# Designing a minibinder for L(+)-tartrate dehydratase subunit beta

The target is L(+)-tartrate dehydratase subunit beta.

Target sequence: MKKIETPITDDDIEKLKVGDKVSITGTIYTGRDAVLPKLVDLINNKKTAKIPFDIQGIAIMHTAVSEAGVATTTSNKDEIESSIPILAKAGVKIHIGKGKLSKKTVNDLNELNSIFVITPPIAALITHNIKAKKVIMFEEEGIEAIYELKVENIPGIVAIANAKSIFS

Starting binder, the first template: MSLKEILKKLKKLVKMLNEIAFKFFELEVKVDILVDKLGDEKLQKEFDKQFDEVYDMIDKFRKELDKMIKEVEEELQ

Folding the sequences together gives this model.
């Protein structure tokens, strides 16, 4: 597996291709349909001072978080997929989720030097690799709040990179 | 067999299960690619259901191993 440590650099992304097996270690963030549009609204309205972390070089996992662990969702939900290009432009380098994304998203990610990684949909496996978690934004959204996660060796496969999709 | 030896064996079983889970995921991805090329939505849904069933089985198995590890760790305190 190719090891990736956060913060993720442009050089890290440029070395990756569709089909590569990866492991991700460091600080990552969560979000799905309730909160990713809210984060995008802050970025679009130039209110980034309200964001208590540096977006540049992060990974975002499309999941809810509870005491039982993570609850991943399909990334092709309109609210999630429409957020990806804006988040990539703001500096998100890896989007972690599941499902087949549109050709527009494949091309946008390439232009923005960002990738999509898919993970095994096994909550206990992914949850074990979470070493710490805390709510960082949108606490009122409960399990759909943005969490900051400290992770070790989250496994995945590169599904979109270099204007290619694993489904193309 | 001591509790420390049991804990070591349980952690080894977790590593083996993680490897099986990722190999199954690699297989699922290959099947998804092939079925997507066929364009058969009914077949895709049928495979999705079967893969979800196996993922649920792996998830339950992993939870049981984690529970046993926690119980042994507590007895070692």
């Amino acid at each position: 597996m190719k090891k990736i440590e956060t913060p993720i650099t442009d050089d890290d992304i440029e070395k990756l291709k569709v089909g590569d097996k990866v492991s991700i270690t460091g600080t990552i963030y969560t979000g799905r349909d309730a909160v990713l549009p809210k984060l995008v609204d802050l970025i679009n309205n130039k209110k980034t001072a309200k964001i208590p972390f540096d977006i540049q070089g992060i990974a975002i996992m499309h999941t809810a978080v509870s005491e039982a662990g993570v609850a991943t969702t399909t990334s092709n939900k309109d609210e999630i997929e429409s957020s990806i290009p804006i988040l990539a432009k703001a500096g998100v380098k890896i989007h972690i989720g599941k499902g087949k994304l549109s050709k527009k998203t494949v091309n946008d990610l390439n232009e923005l030097n960002s990738i999509f990684v898919i993970t095994p949909p096994i909550a206990a496996l992914i949850t074990h690799n979470i070493k710490a978690k805390k709510v960082i934004m949108f606490e009122e959204e409960g399990i759909e709040a943005i969490y900051e996660l400290k992770v070790e060796n989250i496994p995945g496969i590169v599904a979109i990179a270099n204007a290619k999709s694993i489904f193309s | 067999m001591s509790l420390k030896e049991i804990l070591k064996k349980l952690k080894k079983l977790v590593k083996m299960l993680n490897e099986i889970a990722f190999k199954f995921f690699e297989l699922e991805v290959k099947v998804d690619i092939l079925v997507d090329k066929l364009g058969d939505e009914k077949l895709q849904k049928e495979f999705d259901k079967q893969f979800d069933e196996v993922y649920d089985m792996i998830d339950k198995f992993r939870k049981e191993l984690d529970k046993m590890i926690k119980e042994v760790e507590e007895e070692l305190q």

All structures and changes in binding described here are computed predictions, unconfirmed by measurement.

## 1. Asp32 to Gln

Asp32, in the binder's first helix, rests against the target's Phe167. Swapping it for Gln leaves predicted affinity about the same, and the template stays. Gln keeps the contact, which suggests that it does not depend on a negative charge.

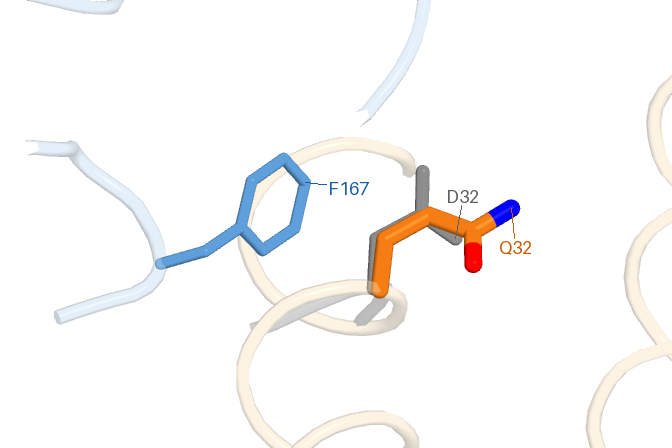
Asp32 to Gln beside target Phe167, with the old side chain gray, the new one orange and target residues blue. Here and below, any dashes link polar atoms that lie close in one sampled model; some don't hold up in repeat predictions, and the text doesn't count them.

## 2. Phe25 to Val and Asp59 to Tyr

Phe25, in helix 1, covers the target's Ile118, Thr119, Pro120, Pro121 and Ile157. Asp59, in helix 2, touches target Ile122 and hydrogen-bonds to the backbone of Ala123 and Ala124. The mutant ranks far worse and is discarded. Its placement on the target is too uncertain to read contacts from, but shrinking a hydrophobic anchor while removing a backbone-binding carboxylate plausibly undermines both helices.

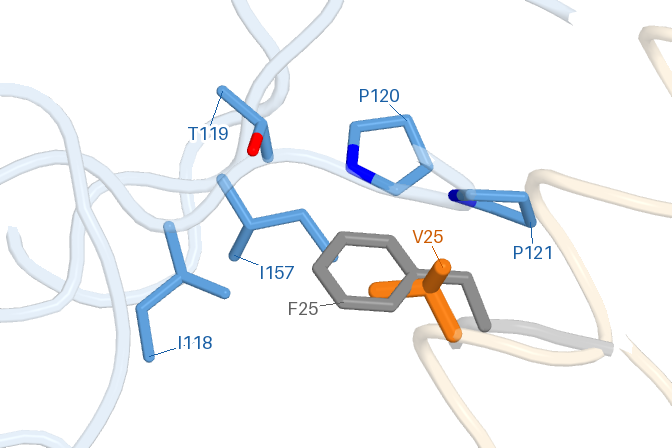
Phe25 to Val, with target Ile118, Thr119, Pro120, Pro121 and Ile157.

## 3. Val29 to Ala

Val29, in helix 1, meets Ile166 in a target loop. The swap to Ala is predicted to diminish binding and is dropped. Ala makes no lasting contact, probably because a lone methyl group cannot reach this hydrophobic partner.

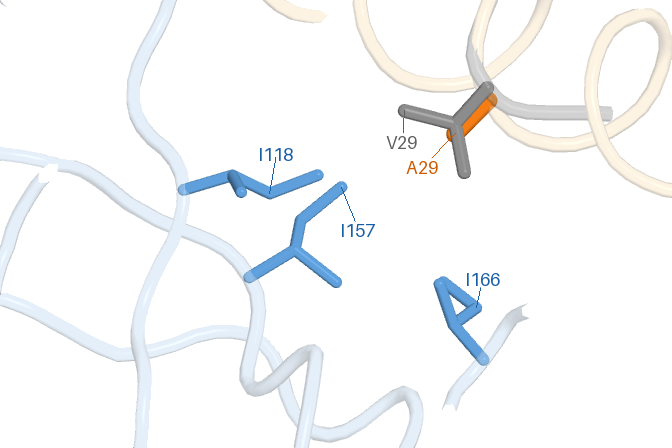
Val29 to Ala, with target Ile118, Ile157 and Ile166.

## 4. Asn18 to Arg and Asp59 to Tyr

Asn18, in helix 1, grazes target Leu125, while Asp59 bonds to the backbone of target Ala123 and Ala124. Predicted affinity is lower, so the template stands. Arg18 finds no steady partner, and Tyr59 lies against Ala124 without the hydrogen bonds. Binder Val29 shifts from Ile166 to Ile118, Phe25 loses Pro121, and Arg62 loses Ala124.

A carboxylate suits the exposed backbone NH groups at the start of a helix, so losing Asp59 is a likely cost. Mutant 2 also carries Tyr59 and fares worse still, hinting that Phe25 matters too.

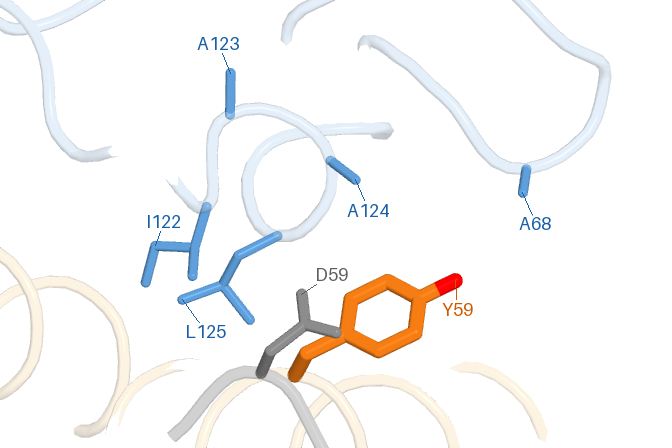
Asp59 to Tyr, with target Ala68, Ile122, Ala123, Ala124 and Leu125.

## 5. Glu26 to Leu and Tyr55 to Thr

Glu26, in helix 1, forms a salt bridge with target Lys21, and Tyr55, in helix 2, leans on target Pro121 and Ile122. This pair ranks worse and is set aside. Leu26 touches Lys21 and Ile157 but cannot pair charges, and Thr55 keeps its partners with a smaller side chain. Binder Phe22 loses Ile157, and Lys23 no longer sits near Lys21. Either the missing salt bridge or the missing ring could be responsible.

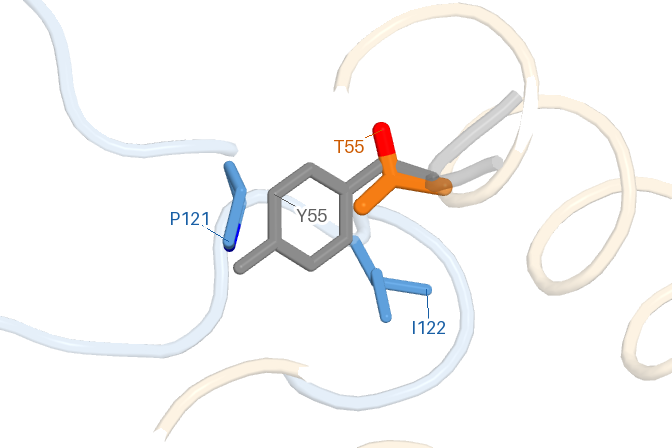
Tyr55 to Thr, with target Pro121 and Ile122.

## 6. Ile58 to Val

Ile58, in helix 2, contacts target Ile122. Val makes little difference to predicted binding and is not adopted. It still reaches Ile122, so the extra carbon appears dispensable.

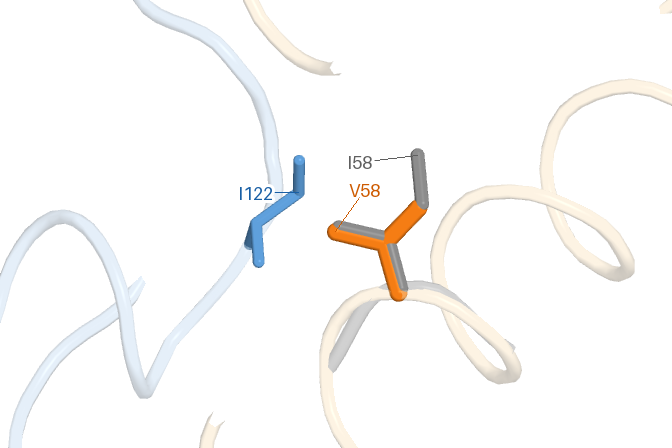
Ile58 to Val beside target Ile122.

## 7. Phe22 to Tyr and Phe25 to Leu

Phe22, in helix 1, nestles among the target's Met1, Lys21, Pro120, Pro155, Gly156 and Ile157, beside the patch under Phe25. Together the swaps are predicted to diminish binding, and neither is kept. Tyr22 hydrogen-bonds to the backbone of target Val22 and Gly156 but loses Pro120, while Leu25 loses Pro121. Binder Val29 gains Phe167 as Asp36 leaves it. The new bonds may not repay poorer packing against the prolines.

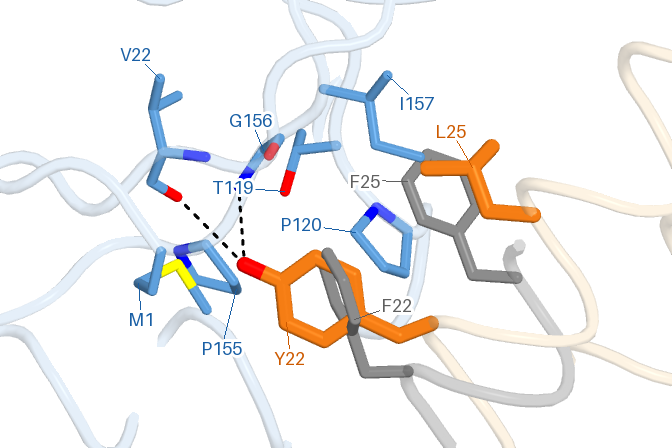
Phe22 to Tyr and Phe25 to Leu, with target Met1, Val22, Thr119, Pro120, Pro155, Gly156 and Ile157.

## 8. Val35 to Thr and Arg62 to Leu

Val35, in helix 1, has no steady target contact. Arg62, in helix 2, touches target Ala124 and His128 and hydrogen-bonds to the histidine. Predicted affinity is higher, and this mutant becomes the template. Leu62 gives up that bond but lies against Ala124, Leu125 and His128, while binder Asp66 now touches and hydrogen-bonds to His128. Thr35 still has no partner. A better hydrophobic fit at position 62 is the likelier explanation, although neither swap is tested alone.

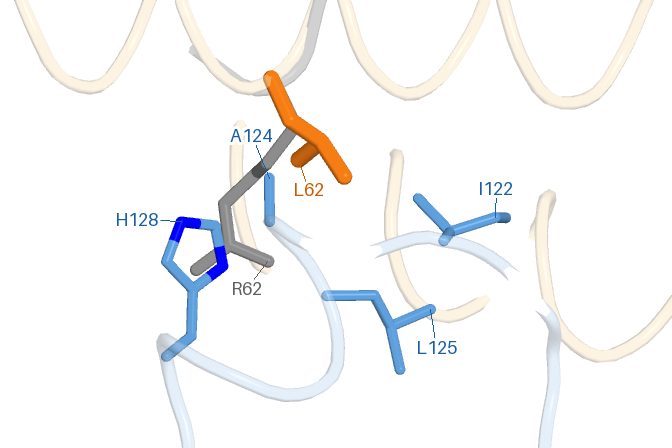
Arg62 to Leu, with target Ile122, Ala124, Leu125 and His128.

## 9. Ala21 to Gly

The binder's Ala21, in helix 1, only brushes target Ile122 and Leu125. Gly is predicted to boost binding and joins Thr35 and Leu62 in the template. The same faint contacts remain, so they do not explain the gain. Gly usually destabilizes a helix, but here it may let the two proteins settle closer.

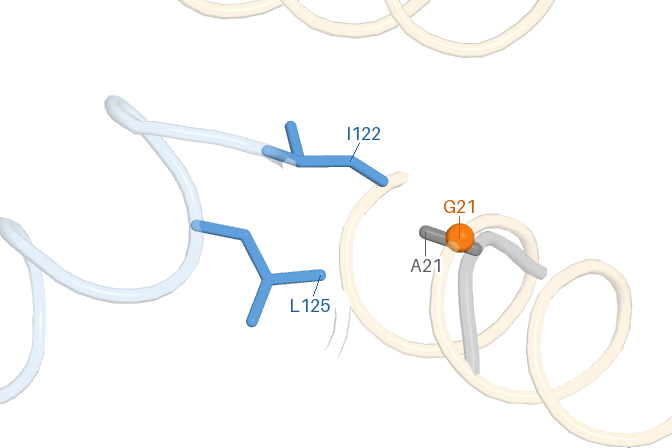
Ala21 to Gly, with target Ile122 and Leu125.

## 10. Gly21 to Val

Gly21 makes only glancing contact with target Ile122 and Leu125. With Val there, the mutant ranks worse, and Gly stays. Val presses against both residues and binder Asp36 adds packing with Lys100, but target His128 loses its hydrogen bond to Asn18 and its packing with Leu62 and Asp66. Since Gly also outranks Ala, a side chain here probably acts as a wedge.

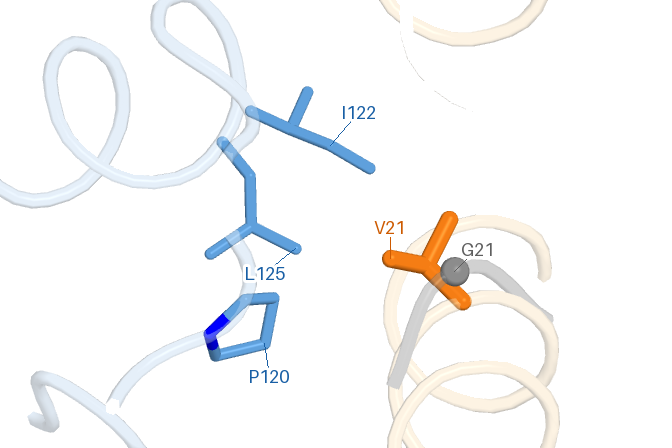
Gly21 to Val, with target Pro120, Ile122 and Leu125.

## 11. Glu28 to Asp and Asp66 to Asn

Glu28, in helix 1, has no steady partner, whereas Asp66, in helix 2, touches and hydrogen-bonds to target His128. Predicted affinity is essentially unchanged, as is the template. Neither new residue holds a target contact, and His128 also loses its bond to binder Asn18 and its packing with Leu62. These His128 contacts therefore seem to contribute little.

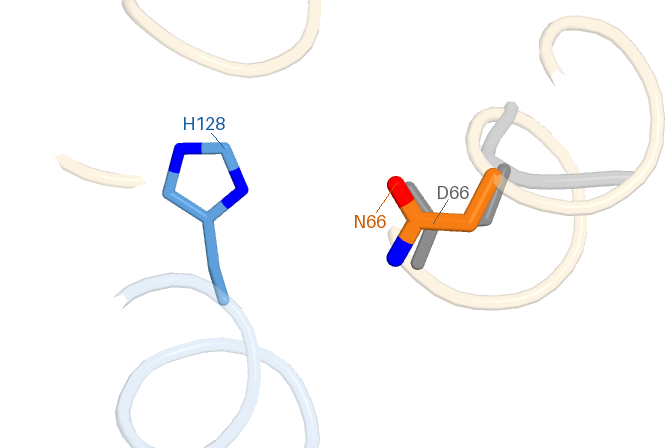
Asp66 to Asn beside target His128.

## 12. Met68 to Arg

Met68, in helix 2, makes no lasting contact with the target. The Arg mutant ranks about level with the template and is not carried forward. Arg likewise stays clear of the target, which probably explains the tolerance.

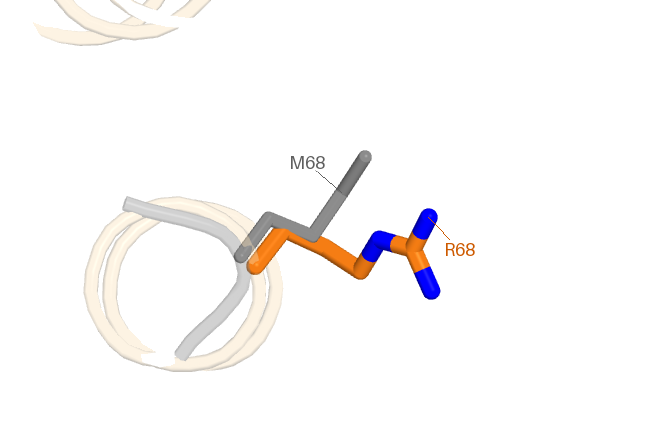
Met68 to Arg, with no target residue near enough to draw.

## 13. Val14 to Lys and Lys23 to Ala

Both positions lie in helix 1, where Val14 touches target His128 and Lys23 sits near the like charge of target Lys21. Predicted affinity is lower, and both swaps are rejected. Ala23 removes that charge pairing and has no steady contact. Lys14 touches and hydrogen-bonds to His128, which loses its bonds to binder Asn18 and Asp66 and its packing with Leu62. Mutant 11 tolerates similar losses, so the contacts leave the decline unexplained, though a charge may simply suit position 14 poorly.

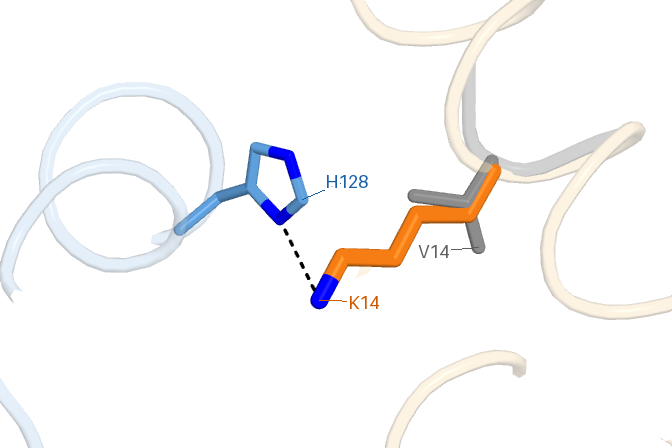
Val14 to Lys beside target His128.

## 14. Val14 to Ile

Val14 rests against target His128. Lengthening it to Ile has no clear effect on predicted binding, so the template keeps Val. Ile makes the same contact, suggesting that either branched hydrophobic residue serves.

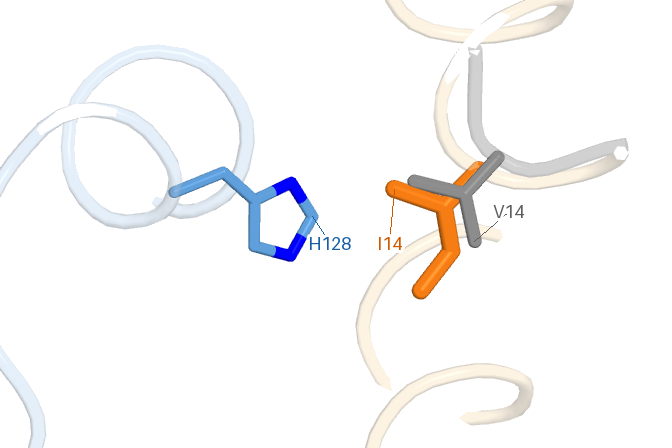
Val14 to Ile beside target His128.

## 15. Phe25 to Ser and Tyr55 to Phe

Phe25 spans the target's Ile118 to Pro121 and Ile157, and Tyr55 meets target Pro121 and Ile122. This combination is predicted to diminish binding sharply and is abandoned. Phe55 keeps its partners, but Ser25 retains only Pro120, with binder Glu26 now touching Ile157. The small, polar Ser is the likelier cause, since it leaves much of a hydrophobic patch uncovered.

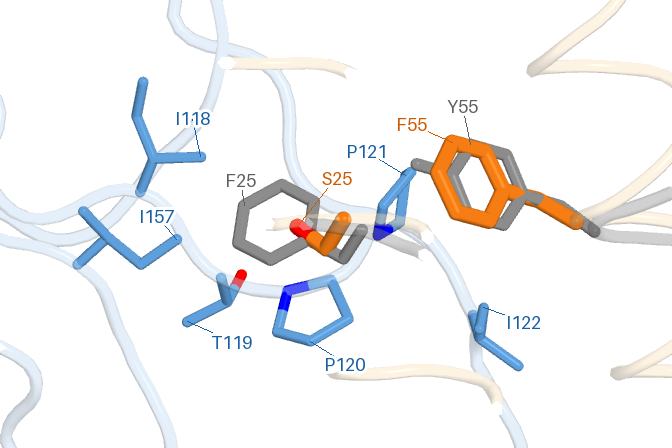
Phe25 to Ser and Tyr55 to Phe, with target Ile118, Thr119, Pro120, Pro121, Ile122 and Ile157.

## 16. Phe25 to Tyr and Asp66 to Ser

Phe25 covers the patch around target Pro120, and Asp66 bonds to target His128. The mutant ranks worse, leaving the template in place. Tyr25 keeps Phe's partners and adds a hydrogen bond to the backbone of target Thr119. Ser66 has no steady contact, and His128 again loses binder Asn18 and Leu62. Because mutant 11 tolerates those losses, suspicion falls on the Tyr hydroxyl, which may cost more to bury than its bond returns.

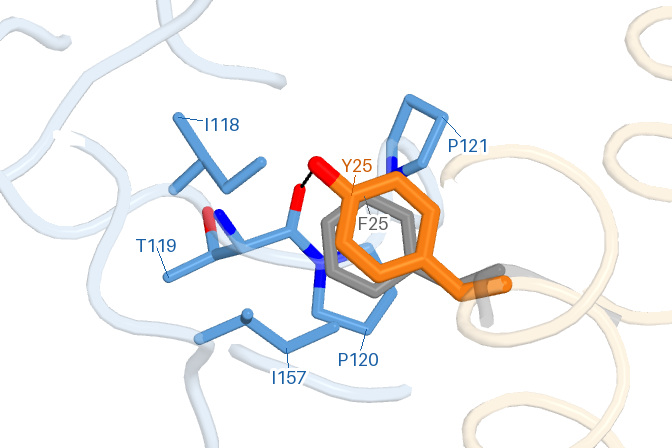
Phe25 to Tyr, with target Ile118, Thr119, Pro120, Pro121 and Ile157.

## What this target wants from a binder

The best design is mutant 9, which carries Ala21 to Gly, Val35 to Thr and Arg62 to Leu. It ranks better than the start and has a confidently predicted interface.

Final binder: MSLKEILKKLKKLVKMLNEIGFKFFELEVKVDILTDKLGDEKLQKEFDKQFDEVYDMIDKFLKELDKMIKEVEEELQ

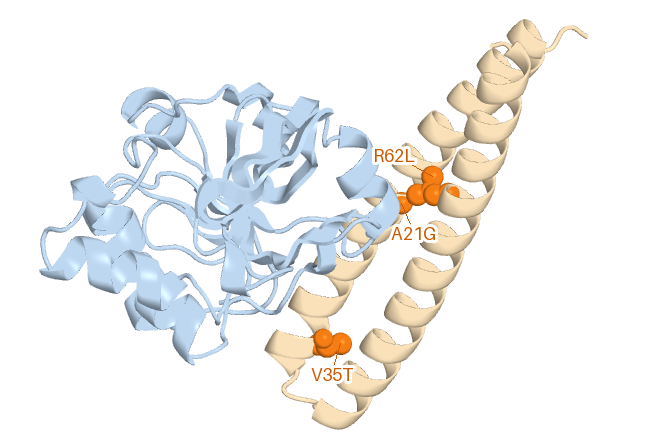
The final complex, with the target pale blue, the binder pale orange and the changed side chains as orange spheres.

In helix 1, the predictions favor Phe at binder positions 22 and 25, covering the target's surface around Pro120, Pro121 and Ile157. Every replacement there ranks worse, most severely with small residues at 25, though always alongside a second swap. Position 29 needs enough hydrophobic bulk to reach target Ile166, while position 21 does best as Gly. Glu26 is worth keeping opposite target Lys21.

In helix 2, the predictions favor Asp59 against the backbone of target Ala123 and Ala124, Leu62 against Ala124 and Leu125, and possibly a ring at 55. Binder positions 14, 28, 32, 58 and 66 tolerate conservative swaps, and 68 accepts Arg.

The changes to avoid are shrinking the hydrophobic anchors, crowding position 21 and giving up Asp59. Extra hydrogen bonds are no guarantee of progress, since the mutants that add them at positions 14, 22 and 25 all have lower predicted affinity.